Engineer: What surface does this nanobody cover, and how should I read its results? The target is the pEK499-p136 HEPN domain-containing protein from Gammaproteobacteria.

Target sequence: MMISNMISNFKEVTSHSCGSFSTTKDLVARNAISDIAIVMSYSLLEGFFHEEYEFYVKNEKRKKPKELSALINTLLHDRQVSLKEWRKRRKVIDLVRVLRNAVVHSNGIIESDFDKEKCEELLGEDVFESSDHYPRLSLSRSLHLVREFKGIADEYAEAVFIRPNNALQRTSR

Starting nanobody: QVQLVETGGGLVQPGGSLRLSCTASGFTFFILAMTWYRQAPGKQRELVAVISVSTGRTNYTDSVRGRFTISRDNTKNMVYLQMNSLKPEDTAVYYCNVLYSGSWGQGTQVTVSS

Analyst: It covers a set of helices bearing both hydrophobic and charged side chains, plus the target's C-terminal tail. All structures and binding effects here are computed rather than measured, so they may be mistaken. Numbering runs sequentially along each chain, not by an antibody scheme.

Engineer: If we make S54R in the binder, do we lose affinity?

Analyst: No, we are predicted to gain it. This CDR2 serine has no lasting contact, whereas arginine reaches target D154. A long, positive side chain plausibly suits that acidic spot. Binder R45 also gains a backbone hydrogen bond with target S172. This variant becomes the current lead.

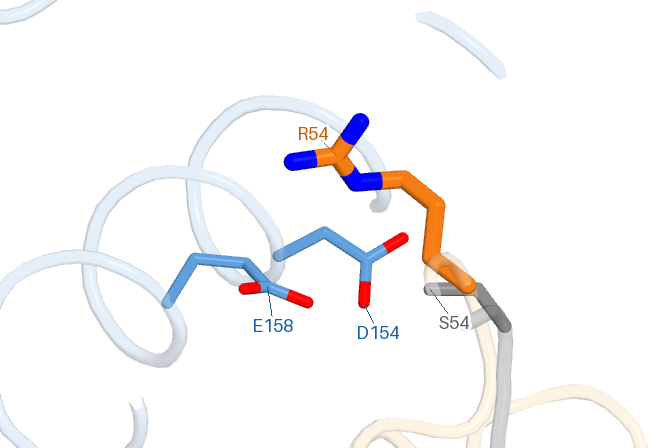
S54R near target D154 and E158, with the old side chain gray, the new one orange and target residues blue. Dashes in these pictures mark polar contacts in a single prediction; a bond that most other predictions lack is treated as absent in the text.

Engineer: With S52Y, does the binder hold onto the target any differently?

Analyst: Yes, it is predicted to lose much of its hold. S52, in CDR2, hydrogen-bonds to target E158 and rests against I162. The variant has no reliable pose, but tyrosine's ring may be too bulky here. Serine stays.

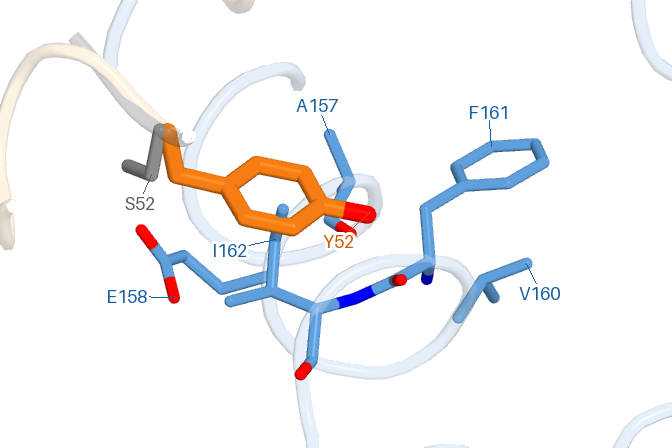
S52Y laid onto the earlier design's pose, near target A157, E158, F161 and I162.

Engineer: Suppose the current lead acquires S52A. Which direction does binding move?

Analyst: Downward, the prediction says. Alanine lacks the hydroxyl that bonds to target E158, which may matter in this design, though there is no dependable pose to confirm it. The lead is unchanged.

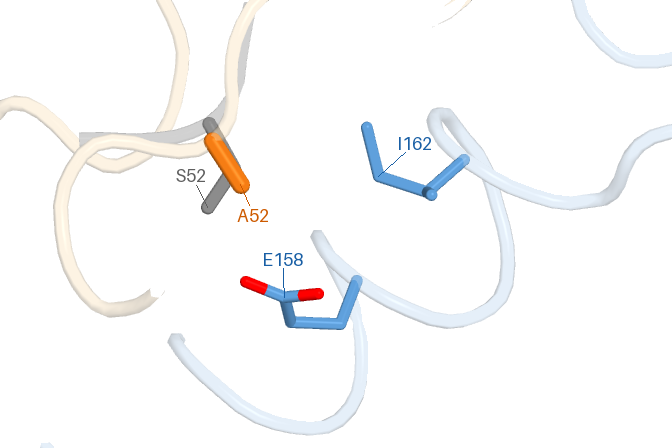
S52A beside target E158 and I162.

Engineer: Is N59D+L99W worse at binding than the current lead?

Analyst: Yes, far worse as modelled, so neither swap is kept. In the lead, CDR2's N59 hydrogen-bonds to the backbone of target F161 and N166, while CDR3's L99 leans on F161. Aspartate cannot donate hydrogen bonds as asparagine does, and tryptophan may crowd the site. With two swaps and no trustworthy pose, either could be responsible.

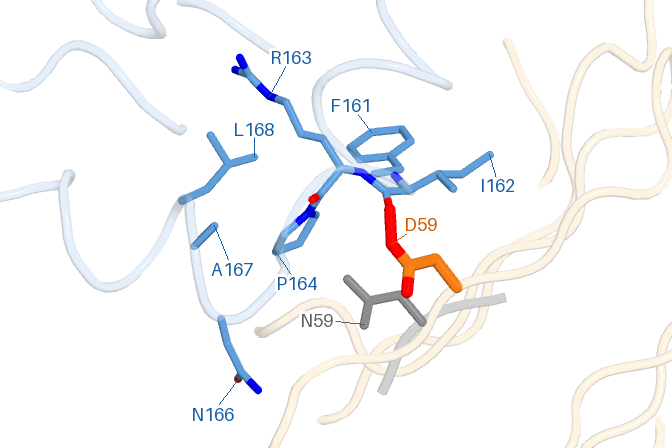
N59D near target F161, N166 and L168.

Engineer: What would you expect if A33L were applied to the binder?

Analyst: Expect stronger binding, probably. This CDR1 alanine makes no consistent contact, but leucine reaches target A157, F161 and I162. It seems to fill spare room over a hydrophobic patch, shielding it from water. A33L joins S54R in the lead.

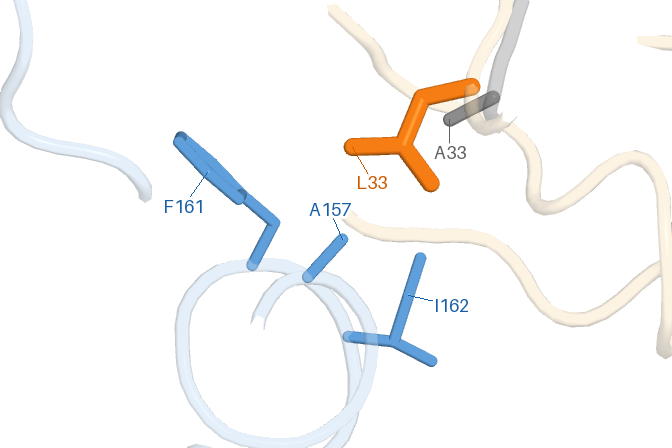
A33L with target A157, F161 and I162.

Engineer: Would you classify L99I as affinity-enhancing, affinity-reducing or neutral?

Analyst: Neutral, by prediction. Leucine and isoleucine both touch target F48 and F161, so these aromatic rings apparently accept either branching pattern. The lead keeps leucine.

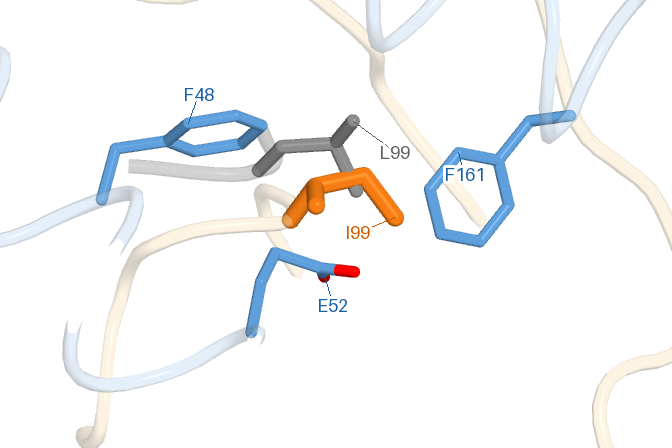
L99I near target F48, E52 and F161.

Engineer: If we make S52A on the current lead, do we lose affinity?

Analyst: No, this time we gain predicted affinity, and the swap is kept. Alanine gives up the hydrogen bond to target E158 but still lies against that residue. Binder L32 picks up target A157, and binder N59 gains a bond to the backbone of target N166. Only A33L separates this variant from the earlier S52A, so leucine may change how the loops settle, making the hydroxyl dispensable. A swap's value can depend on its neighbors.

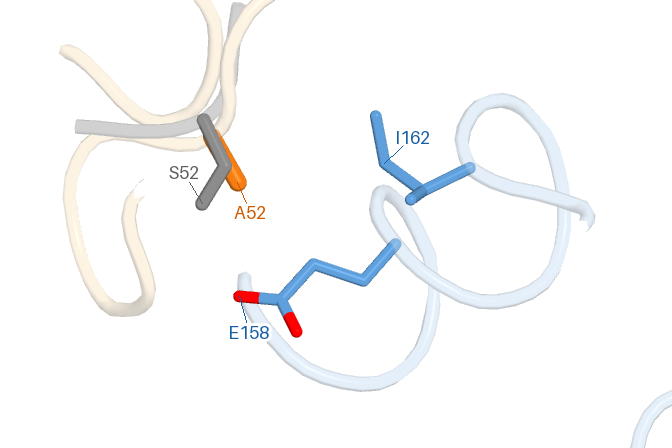
S52A with target E158 and I162.

Engineer: With F27V+R57G, does the binder hold on any differently?

Analyst: Yes, it is computed to hold on better, and both swaps enter the lead. In CDR1, valine loses phenylalanine's contacts with target S4 and I7. In CDR2, glycine only grazes target I162, where arginine lay against it. Meanwhile, binder A52 gains target I162, and binder T61 gains target L168. Removing a large side chain may let the binder seat better, but this pair alone cannot show which swap helps.

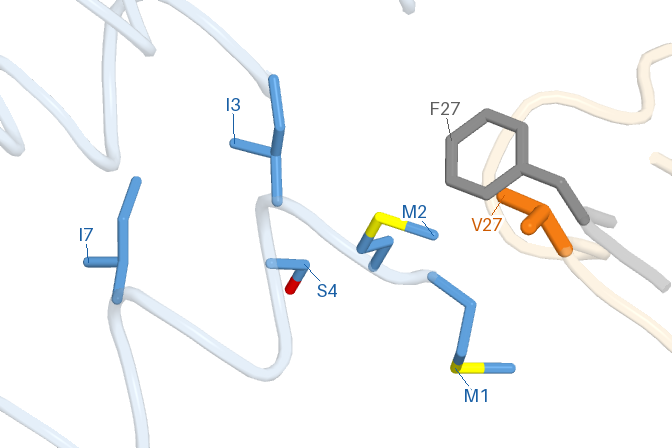
F27V near target I3, S4 and I7.

Engineer: Suppose the lead takes V27F, restoring phenylalanine. Which way does binding move?

Analyst: Probably nowhere; the prediction stays flat. Phenylalanine touches target I7 and K11 where valine has no regular partner, yet those contacts bring no clear benefit. That points to R57G as the likely source of the previous gain. Valine stays.

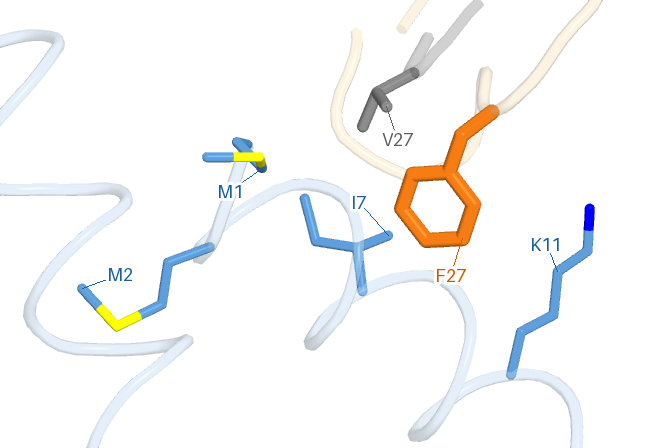
V27F near target I7 and K11.

Engineer: Is T28G worse at binding than the current lead?

Analyst: No, they are predicted to be comparable. This CDR1 threonine has no stable contact, and glycine merely brushes target M2, suggesting a peripheral position. The lead retains threonine.

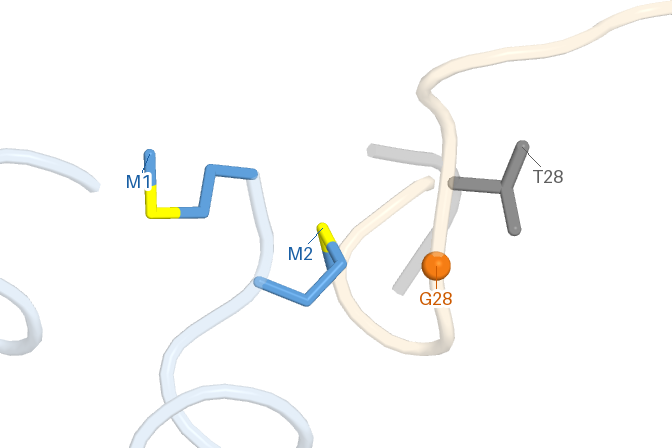
T28G beside target M1 and M2.

Engineer: What would you expect from L33F+T55H?

Analyst: Expect much weaker binding, so the lead stands. Binder L33 sits against target A157 and F161, and CDR2's T55 against target E158. Either new ring could be too large for its site, but no convincing pose emerges, and the two effects cannot be separated.

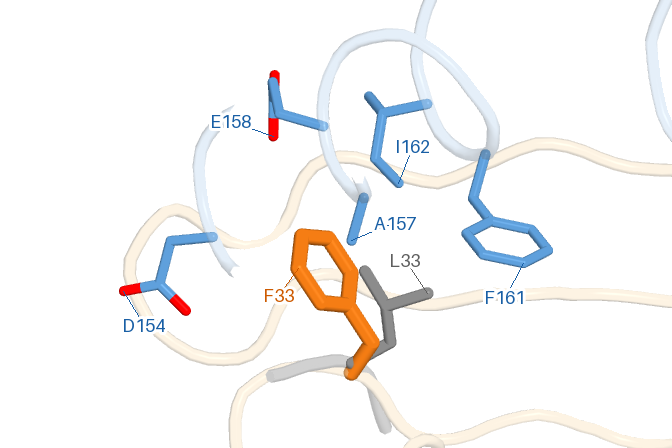
L33F near target A157, E158 and F161.

Engineer: Is L33R affinity-enhancing, affinity-reducing or neutral?

Analyst: Strongly affinity-reducing, as computed. The pose is uncertain, but arginine would bring a charge to where leucine meets nonpolar target A157 and F161, and burying a charge is costly. Leucine stays.

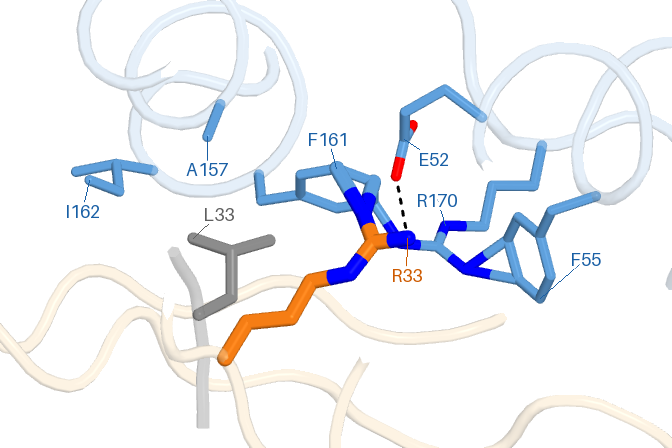
L33R near target A157, F161 and I162.

Engineer: If we make Y100H, do we lose affinity?

Analyst: No, predicted affinity is kept. At this CDR3 position, both rings contact target F48, E51 and E52. Tyrosine hydrogen-bonds to target E52 and R170, and histidine to E51 and E52, so either polar ring appears to serve. The lead keeps tyrosine.

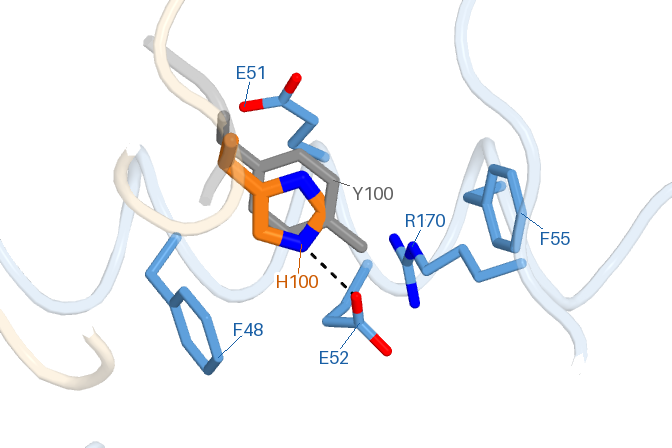
Y100H with target F48, E51, E52 and R170.

Engineer: Does L33A+N59R change how the binder holds on?

Analyst: Yes, its modelled hold weakens sharply, and the pair is dropped. Alanine removes leucine's reach to target A157 and F161, undoing an earlier gain. Arginine may be too long to reproduce asparagine's bonds to the backbone of target F161 and N166. No reliable pose is available, and each swap's share is unknown.

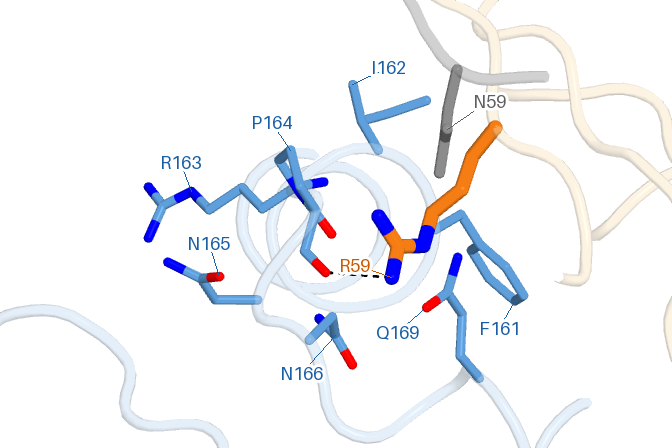
N59R near target F161, R163 and N166.

Engineer: If the current lead acquires L99D, where does binding go?

Analyst: Downward, according to the prediction. Leucine touches target F161, while aspartate finds no lasting partner, and binder T61 loses target L168. Since isoleucine is tolerated here, the position seems to prefer a hydrophobic side chain. The swap is left out.

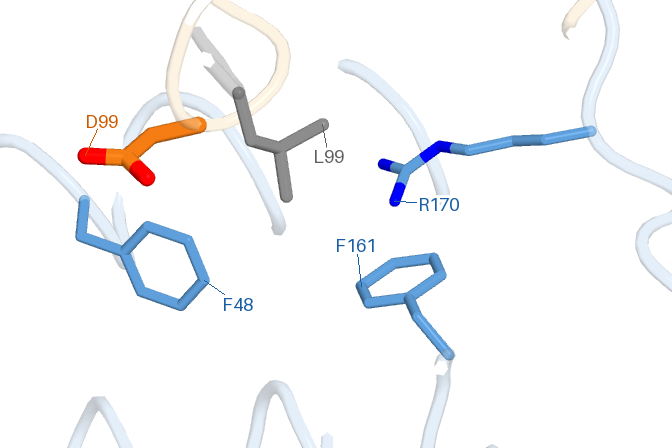
L99D near target F48, F161 and R170.

Engineer: Which design comes out best overall?

Analyst: The one carrying F27V+A33L+S52A+S54R+R57G. It is predicted to bind far better than the start, with moderate confidence in its modelled interface.

Final sequence: QVQLVETGGGLVQPGGSLRLSCTASGVTFFILLMTWYRQAPGKQRELVAVIAVRTGGTNYTDSVRGRFTISRDNTKNMVYLQMNSLKPEDTAVYYCNVLYSGSWGQGTQVTVSS

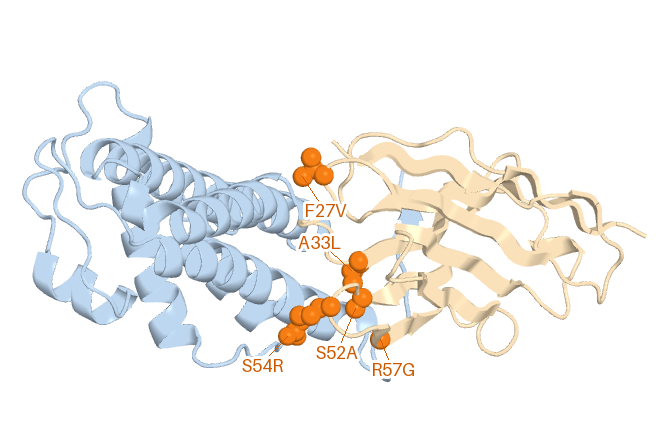
The whole final complex, with the target pale blue, the binder pale orange and side chains that differ from the start as orange spheres.

Engineer: So what does this target want from a binder?

Analyst: The predictions favor medium-sized hydrophobic side chains around target F161: leucine at binder position 33, and leucine or isoleucine at 99. They favor arginine at 54, which in the final design meets target D154 and forms a salt bridge with E158. Small residues suit binder positions 52 and 57: alanine at 52 once L33 is present, and probably glycine at 57. Either tyrosine or histidine serves at 100.

The modelled interface also rests on binder F29, F30 and L32 against the helices, N59 bonding to the target backbone, and framework R45 and L47 pairing through their backbones with target S172 and R170. Binder positions 27 and 28 seem to matter little.

The predictions disfavor tyrosine at binder position 52, arginine at 33 and aspartate at 99. Replacing N59, or putting rings at 33, 55 or 99, also looks risky, though that evidence comes only from paired swaps.